Scientist: The target is a thioredoxin family protein from Prochlorococcus: MNSEVLILYSRKGCCLCQTLEKKLSRICLDNLNPSIELTIVDIDSKTVSLDIQMKYTNEVPVIVLDSTRLLKKIELPRVSPRLKEDMLLSWIQKNLNILYKKV

The starting binder is an antibody Fv: VH: EVKLVESEGGLVQPGSSMKFSCTASGFTFSNRWMAWVRQVPGKGLEWVANIYPSGSVTDYLDSLKSRFIISRDNAKNILYLQMSSLKSEDTATYYCARSGGFQGLGYWGQGTTLTVSS VL: DIVMTQSQKFMSTSVGDRVSVTCKASQNIDDDLAWYQQKPGQSPKALIYSASRRFSGVPDRFTGSGSGTDFTLTINNVQSEDLAYFCQQLSSDTYTFGGGTKLEIK

Co-folded model of the target and the binder:
């Protein structure tokens, strides 16, 4: 079973994180190839491993692809929270095309 | 199957407070933005508020933001609307609604009626 | 706030007709528009998102078109019930509805 998840690592009170959460939740992720499920993770939650907290605590917002198909978690490049929703969707698709090609 | 069930409505006096809940099932509640929409009897739809997956991001109709609070409990799959300082113009049917995974409200509850009257 | 105007509050029609319901935004909203249907005594039902895309299970007799400020919902083969249609913009942080258009079946 291929379960492709886009994780937004976020923090309470982070304005850039909140803007990106709103945009990601409003775009049509089902139109991506492959289609992606969104998950918002509070970096300060007890369910987040110390390794992830140490890696990202000063970096949020961070977008990570958790791919069962590729058997790994891949941090995506930094994206401006000011990017318009249609451009954000296109940006995600471009990253997916790069990550899922077998070259 | 997606299911949204609003709590029982009521008759209250002006100046009162009221809290509606909406119990969600049939989907991953914590991944969807949710909304409250109201409808005055015989009138059109009025958007009240949105709440996004984490629960810490919200949007409100400007005229309501001082009196209404949207919230969610992702562990219990419940959406809330806390309404205070109620006025007669708040009399309406209130709908719980979920995004369709897109821009738009793809799923709606059956509605619950608030009557604010002296 | 972006104001959504449905200039016709009522439209008379007959079963089997083709009708167009219009919606105008006070500013450019690109294609960030949804259409809803409401039967008397029932909750709204989503028809169209992104101005022209149908929600799952919506018959193809419902067609959305337009972008920017002027939008149209075209309904082919109108059914026998009085129905209301609402547009909604989702371009800003406030998600305002149009006032609604009610079809009156002769």
């Amino acid at each position: 079973m291929n379960s492709e998840v886009l994780i937004l690592y976020s923090r309470k009170g982070c304005c850039l994180c909140q803007t990106l959460e709103k945009k990601l939740s409003r775009i049509c992720l089902d139109n991506l190839n492959p289609s992606i499920e969104l998950t918002i993770v509070d970096i300060d939650s007890k369910t987040v491993s110390l390794d992830i907290q140490m890696k990202y605590t000063n970096e949020v917002p961070v977008i990570v692809l958790d791919s069962t198909r590729l058997l790994k978690k891949i941090e995506l490049p930094r994206v401006s929270p000011r990017l318009k929703e249609d451009m954000l969707l296109s940006w995600i698709q471009k990253n997916l095309n790069i990550l899922y090609k077998k070259v | 199957e997606v299911k949204l069930v609003e709590s029982e409505g009521g008759l209250v006096q002006p100046g009162s407070s009221m809290k509606f809940s909406c119990t969600a099932s049939g989907f991953t509640f914590s991944n969807r933005w949710m909304a409250w929409v109201r409808q005055v009897p015989g009138k059109g739809l009025e958007w009240v508020a949105n709440i996004y997956p984490s629960g810490s991001v919200t949007d409100y109709l400007d005229s309501l933001k001082s009196r209404f609070i949207i919230s969610r409990d992702n562990a219990k799959n419940i959406l809330y609307l806390q309404m205070s300082s109620l006025k007669s113009e708040d009399t309406a049917t209130y709908y719980c609604a979920r995004s369709g995974g897109f821009q738009g409200l793809g799923y709606w509850g059956q509605g619950t009626t608030l009557t604010v009257s002296s | 706030d972006i104001v959504m105007t449905q200039s016709q509050k009522f439209m008379s029609t007959s079963v089997g007709d083709r009708v167009s319901v219009t919606c105008k935004a006070s500013q450019n909203i690109d294609d960030d528009l949804a259409w809803y249907q409401q039967k008397p005594g029932q909750s709204p039902k989503a028809l169209i998102y992104s101005a022209s895309r149908r929600f799952s299970g919506v018959p193809d007799r419902f067609t959305g078109s337009g972008s920017g400020t002027d939008f149209t919902l075209t309904i082919n083969n109108v059914q026998s019930e009085d129905l209301a249609y609402f547009c909604q913009q989702l371009s800003s942080d406030t998600y305002t509805f149009g006032g609604g258009t009610k079809l009156e079946i002769k």

With each chain numbered sequentially, where does it sit?

Colleague: Mainly on a target helix carrying Gln18, Glu21, Lys22, Ser25 and Arg26, with further contacts to Cys28 in a loop, Ile40 in a strand and Glu85 in another helix. All structures and binding changes here are computed, not measured. Each candidate is compared with the baseline, the best design so far.

Scientist: Heavy-chain Asp59, in CDR-H2, forms a salt bridge with target Lys22. How does D59L compare in predicted binding?

Colleague: It is predicted to bind far worse, with no reliable docking position. Leucine cannot pair with the lysine's charge, so losing that bridge is the likely cause.

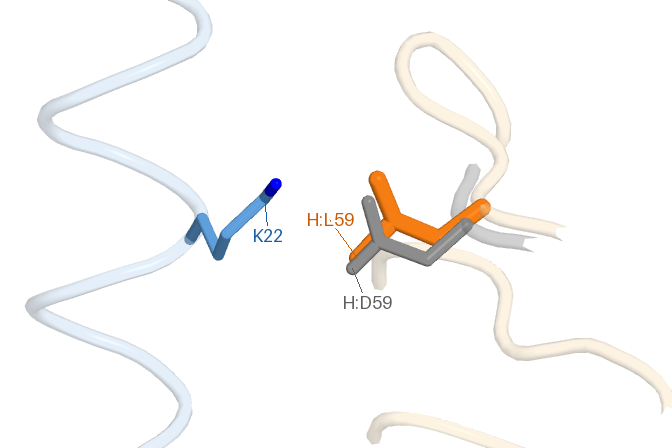
Heavy-chain D59L overlaid on the earlier pose near target Lys22, with the old side chain gray, the new one orange and the target blue. In every panel, a dashed line is a polar contact in that particular model; the text follows the consensus of the predictions, so the two can differ.

Scientist: Heavy-chain Gly101, in CDR-H3, only grazes target Ile27, Cys28 and Leu29. Claim: G101F is a better binder in the model. Agree?

Colleague: Disagree; it is predicted to bind worse. The new ring rests on Cys28, while heavy-chain Phe102 shifts from there to Ile27. Light-chain Asp93 gains a salt bridge to target Arg26, but light-chain Tyr95 stops packing against it. The ring may simply displace a well-placed neighbor.

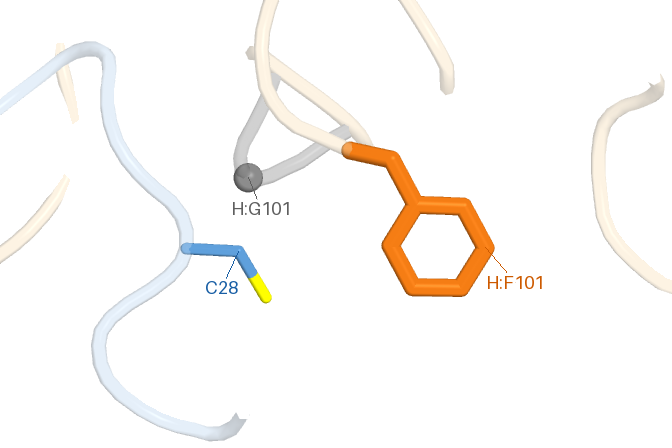
Heavy-chain G101F by target Cys28, with the old binder overlaid on the new pose.

Scientist: Heavy-chain Tyr52, in CDR-H2, lies against target Glu21, Lys22 and Arg26. Does Y52T strengthen the predicted hold?

Colleague: No, modelled binding gets much weaker, and the pose is uncertain. Threonine is probably too short to cover those three long side chains.

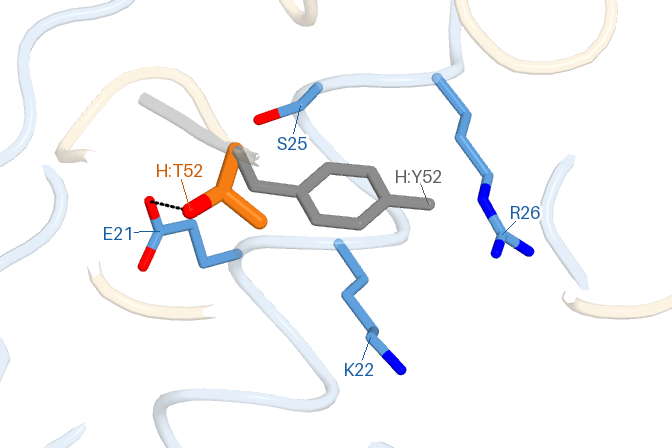
Heavy-chain Y52T with target Glu21, Lys22, Ser25 and Arg26.

Scientist: Y52F keeps a ring at that heavy-chain position, against the same three residues. Is it predicted to be stronger?

Colleague: No, it is predicted to be far weaker, again without a dependable pose. Only the hydroxyl is gone, so a ring alone seems insufficient, though the starting contacts don't show why.

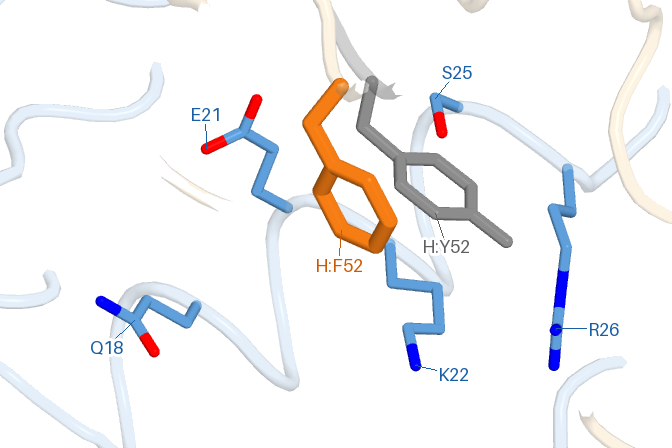
Heavy-chain Y52F overlaid on the earlier pose, with target Gln18, Glu21, Lys22, Ser25 and Arg26.

Scientist: Heavy-chain Asn31, in CDR-H1, brushes target Glu37 and Leu38, and heavy-chain Phe102 rests on Cys28. Should I prioritize N31M/F102L?

Colleague: No, predicted binding falls. Met31 packs against Glu37 and Leu38, and Leu102 meets target Arg26, adding a hydrogen bond between their backbones. However, heavy-chain Trp33 loses Arg26, and heavy-chain Gln103 loses its hydrogen bond to target Glu85. Those losses may outweigh the gains, but neither mutation can be singled out.

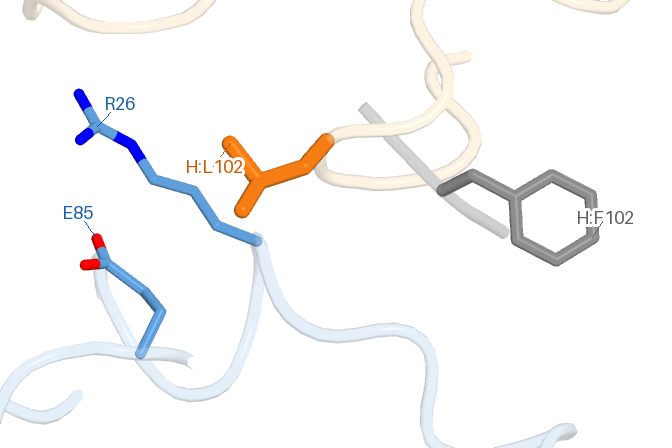
Heavy-chain F102L with target Arg26 and Glu85, the old binder overlaid on the new pose.

Scientist: Heavy-chain Ser54, in CDR-H2, hydrogen-bonds to target Glu21 through both backbone and side chain, and touches Ile40. How does S54P compare with the baseline?

Colleague: Its computed binding is far worse, and it finds no convincing placement. Proline has neither a backbone NH nor a hydroxyl, so it presumably forfeits both bonds.

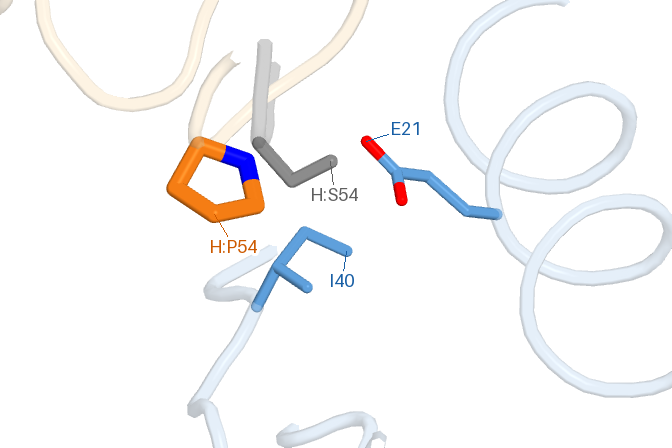
Heavy-chain S54P overlaid on the earlier pose, with target Glu21 and Ile40.

Scientist: Back to heavy-chain Gly101, at the fringe of target Ile27, Cys28 and Leu29. Claim: G101Q improves predicted binding. Agree?

Colleague: Agree, it is predicted to bind better, and becomes the baseline. Yet Gln101 makes no lasting target contact, and light-chain Tyr95 stops packing on target Arg26, so the contacts don't explain the gain. Glutamine might steady the loop without intruding as phenylalanine seems to.

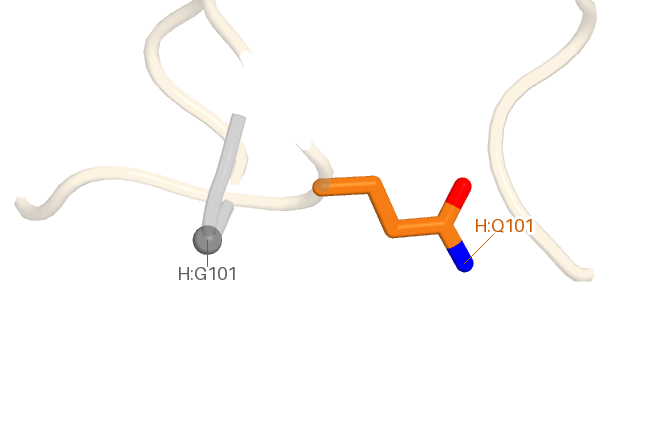
Heavy-chain G101Q, the old binder overlaid on the new pose, with no target residue close enough to draw.

Scientist: Heavy-chain Ser54 holds target Glu21 and touches Ile40, while light-chain Tyr95, in CDR-L3, hydrogen-bonds to Arg26. Does heavy-chain S54R with light-chain Y95F strengthen the hold?

Colleague: No, predicted binding gets weaker. Arg54 keeps the backbone bond to Glu21 and packs on Glu21, Ile40 and Asp42, while Phe95 lies against Arg26. Each mutation removes a hydroxyl and its hydrogen bond, so either could be responsible.

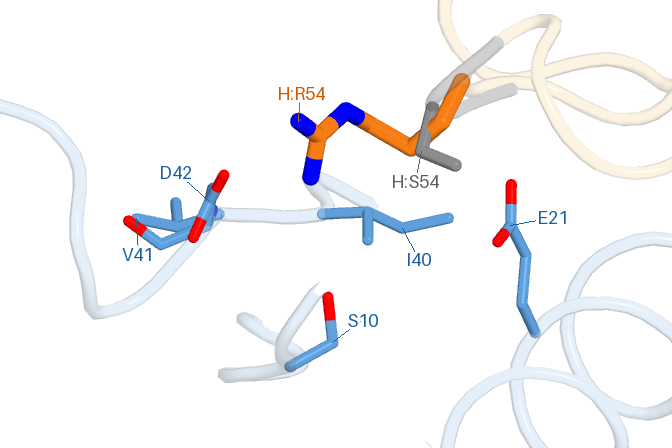
Heavy-chain S54R with target Ser10, Glu21, Ile40, Val41 and Asp42.

Scientist: Heavy-chain Arg32, in CDR-H1, hardly reaches target Asp30, and heavy-chain Val57, in CDR-H2, sits against Gln18, Glu21 and Lys22. Is R32I/V57L a stronger binder?

Colleague: No, it is expected to be much weaker, and its placement is unreliable. Losing a positive charge near Asp30 could matter, as could extra bulk against the helix; this pair cannot separate them.

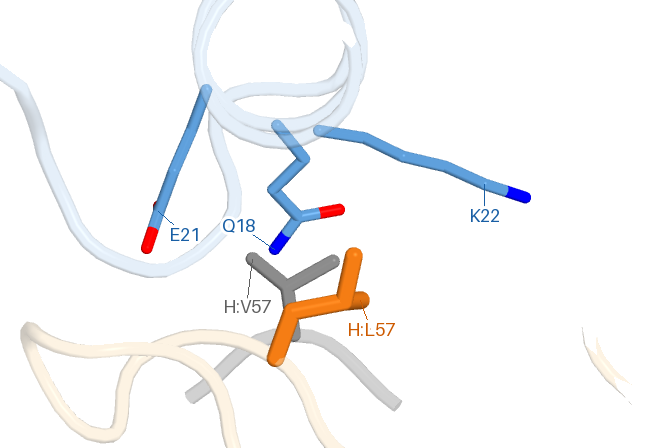
Heavy-chain V57L with target Gln18, Glu21 and Lys22.

Scientist: Heavy-chain Gln103, in CDR-H3, hydrogen-bonds to target Glu85. Should I prioritize Q103R?

Colleague: Yes, predicted binding rises, and Q103R joins G101Q in the baseline. Arg103 forms a salt bridge with Glu85 and packs against target Arg26, while heavy-chain Asn31 settles onto target Leu38. The new charge pair apparently outweighs having two arginines close together.

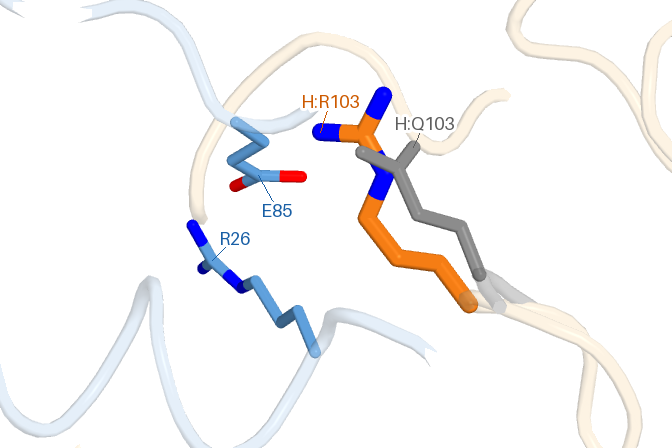
Heavy-chain Q103R with target Arg26 and Glu85.

Scientist: Heavy-chain Tyr52 still covers target Glu21, Lys22 and Arg26, and now also hydrogen-bonds to Arg26. How does Y52S compare?

Colleague: It is predicted to bind far worse, with no trustworthy pose. Like threonine, serine offers a hydroxyl but probably lacks the tyrosine's reach and surface.

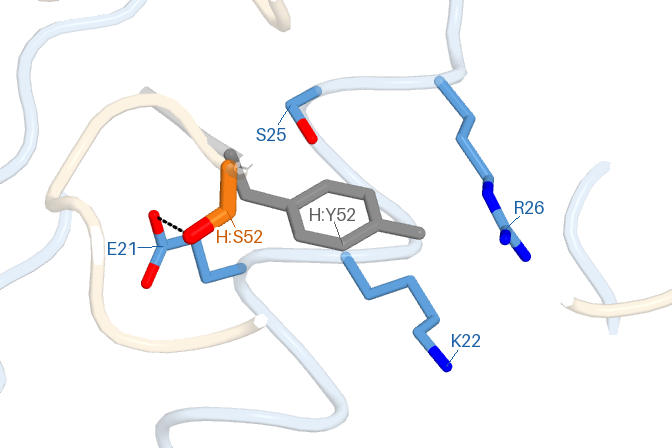
Heavy-chain Y52S with target Glu21, Lys22, Ser25 and Arg26.

Scientist: Now heavy-chain S54R alone, replacing the serine that bonds to target Glu21 and touches Ile40. Claim: it beats the baseline. Agree?

Colleague: Disagree; modelled binding is far worse. Arg54 gains a salt bridge to target Asp42 and a hydrogen bond to Ser10, and keeps the backbone bond to Glu21. It loses the side-chain bond to Glu21, though. Together with the proline result, that suggests the small hydroxyl's fit matters more than extra contacts farther away.

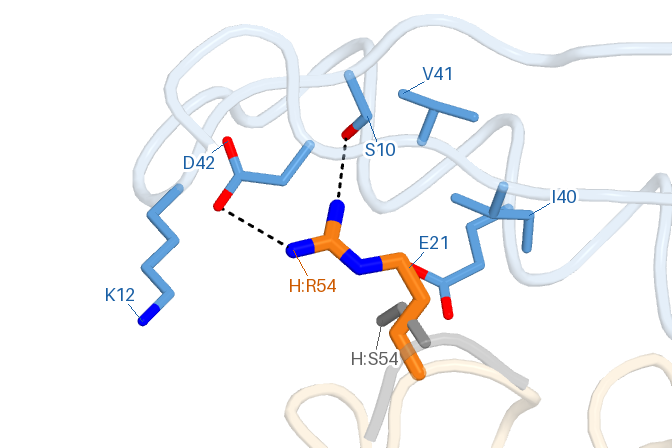
Heavy-chain S54R with target Ser10, Lys12, Glu21, Ile40, Val41 and Asp42.

Scientist: Heavy-chain Arg103 pairs with target Glu85 and leans on the similarly charged Arg26. Does R103E strengthen the hold?

Colleague: No, computed binding gets much weaker. Glu103 still packs on Arg26, but now puts a negative charge beside Glu85. The order of arginine, then glutamine, then glutamate suggests that Glu85 sets the charge preference here.

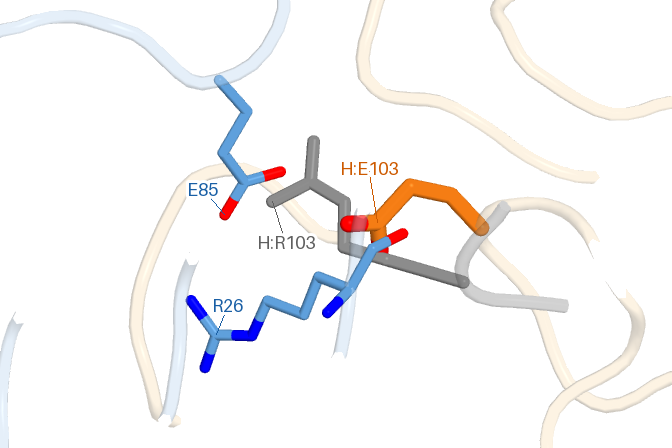
Heavy-chain R103E with target Arg26 and Glu85.

Scientist: Heavy-chain Y52W puts a larger ring where tyrosine covers target Glu21, Lys22 and Arg26 and bonds to the arginine. Is it stronger?

Colleague: No, it is predicted to be weaker, though less severely than the other replacements. Trp52 covers the same residues without the hydrogen bond, and heavy-chain Val57 loses contact with Glu21. A large ring with a polar group may suit this spot, with tyrosine fitting best.

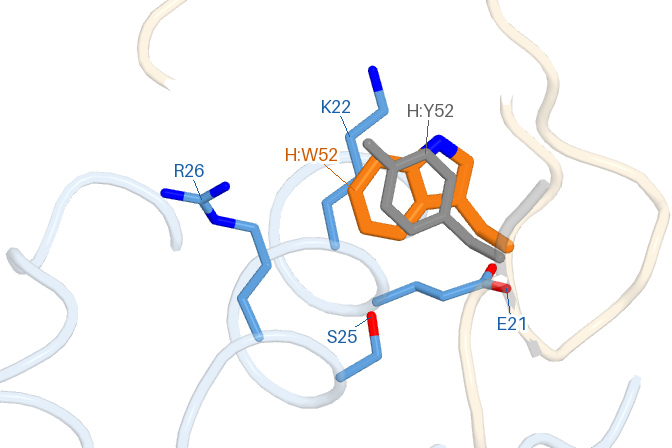
Heavy-chain Y52W with target Glu21, Lys22, Ser25 and Arg26.

Scientist: Light-chain Tyr95 hydrogen-bonds to target Arg26. Should I prioritize Y95V?

Colleague: There is no particular reason to; predicted binding is about the same, and the baseline stays. Val95 has no consistent target contact, and heavy-chain Arg103 stops packing on Arg26. The tyrosine's bond appears dispensable.

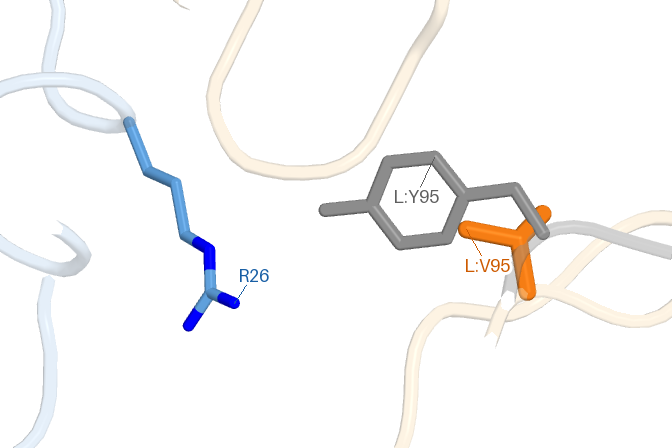
Light-chain Y95V with target Arg26.

Scientist: Next is heavy-chain V57L with light-chain Y95G. The valine touches target Gln18, Glu21 and Lys22, and the tyrosine bonds to Arg26. How does this candidate compare?

Colleague: It is predicted to bind better, and both mutations enter the baseline. Leu57 covers the same three residues, while Gly95 makes no steady contact. Heavy-chain Tyr52 lets go of Arg26, and heavy-chain Asn31 gains hydrogen bonds to the target backbone at Ile36 and Leu38. The binder may be reseating more favorably, but neither mutation earns the credit alone. Leucine being tolerated here casts suspicion on R32I in the earlier pair, although the baselines differ.

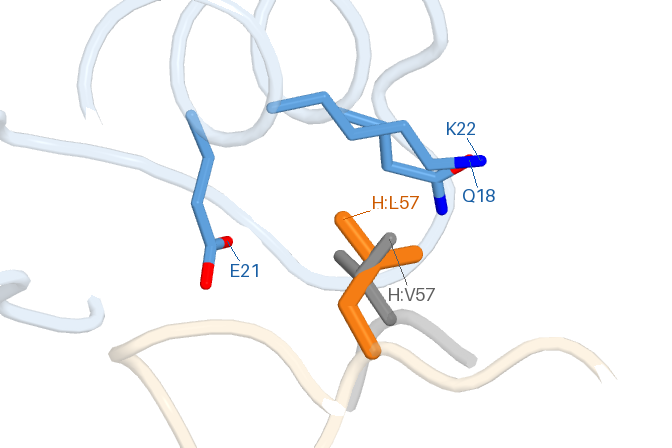
Heavy-chain V57L with target Gln18, Glu21 and Lys22.

Scientist: Heavy-chain Asn31 now has those backbone bonds and packs on target Glu37. Claim: N31F is a better binder. Agree?

Colleague: Disagree; it is predicted to bind far worse. Phe31 lies against Glu37, Leu38 and Thr39 but cannot make the hydrogen bonds. Heavy-chain Arg32 gains a salt bridge to Glu37, while heavy-chain Phe102 loses target Glu85 and Asp86. Exposed backbone probably needs a polar partner more than a hydrophobic cover.

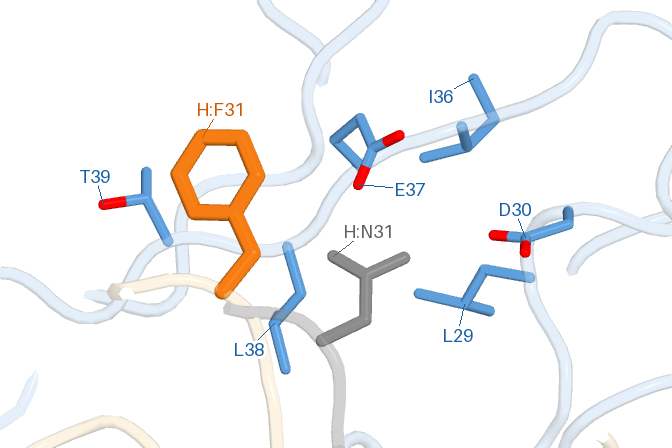
Heavy-chain N31F with target Leu29, Asp30, Ile36, Glu37, Leu38 and Thr39.

Scientist: Light-chain Asp93, in CDR-L3, packs on target Lys22 and forms salt bridges with both Lys22 and Arg26. Does D93P strengthen the hold?

Colleague: No, predicted binding gets much weaker. Pro93 only skims Arg26, and heavy-chain Asn31 loses its bond to target Ile36. Removing the acid shared by two basic residues is the likely cost, though proline may also distort the loop.

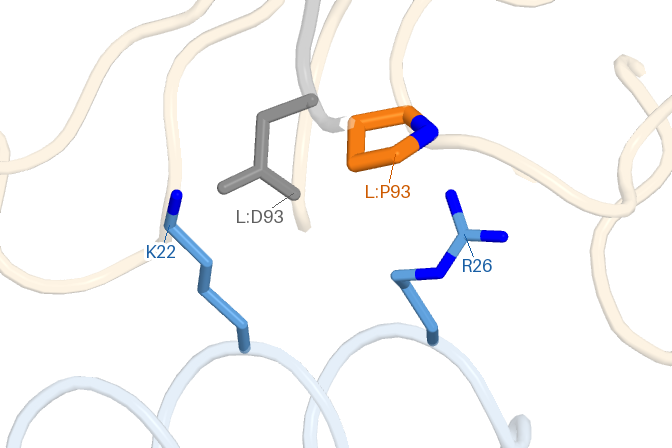
Light-chain D93P with target Lys22 and Arg26.

Scientist: Which design comes out best overall?

Colleague: The one carrying heavy-chain V57L/G101Q/Q103R and light-chain Y95G. It has a confidently modelled interface and is predicted to bind far better than the start: VH: EVKLVESEGGLVQPGSSMKFSCTASGFTFSNRWMAWVRQVPGKGLEWVANIYPSGSLTDYLDSLKSRFIISRDNAKNILYLQMSSLKSEDTATYYCARSGQFRGLGYWGQGTTLTVSS VL: DIVMTQSQKFMSTSVGDRVSVTCKASQNIDDDLAWYQQKPGQSPKALIYSASRRFSGVPDRFTGSGSGTDFTLTINNVQSEDLAYFCQQLSSDTGTFGGGTKLEIK

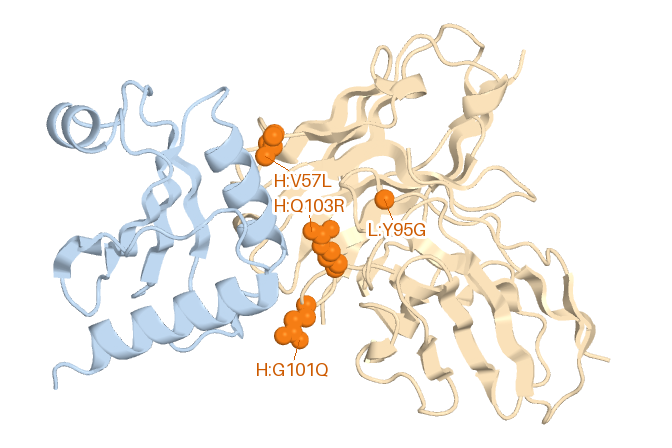
The final complex, with the target pale blue, the binder pale orange and side chains that differ from the start as orange spheres.

Scientist: So what does this target want from a binder?

Colleague: The predictions favor complementary charges: aspartates at heavy-chain 59 and light-chain 93 facing target Lys22, the latter also reaching Arg26, and arginine at heavy-chain 103 facing Glu85. They favor small polar groups for hydrogen bonds, with heavy-chain Ser54 on target Glu21 and heavy-chain Asn31 on the backbone of Ile36 and Leu38.

For packing, heavy-chain 52 prefers tyrosine to every alternative tried. Heavy-chain Trp33, Pro53 and Leu57 cover the same helix, and heavy-chain Phe102 ends up against target Ile27, Glu85, Asp86 and Leu89, though their individual contributions are not isolated. Heavy-chain 101 prefers glutamine for unclear reasons, and light-chain 95 can be small.

The predictions argue against removing either aspartate, placing an acid beside Glu85, or trading a well-placed hydrogen bond for a bulkier side chain just because it touches more of the target.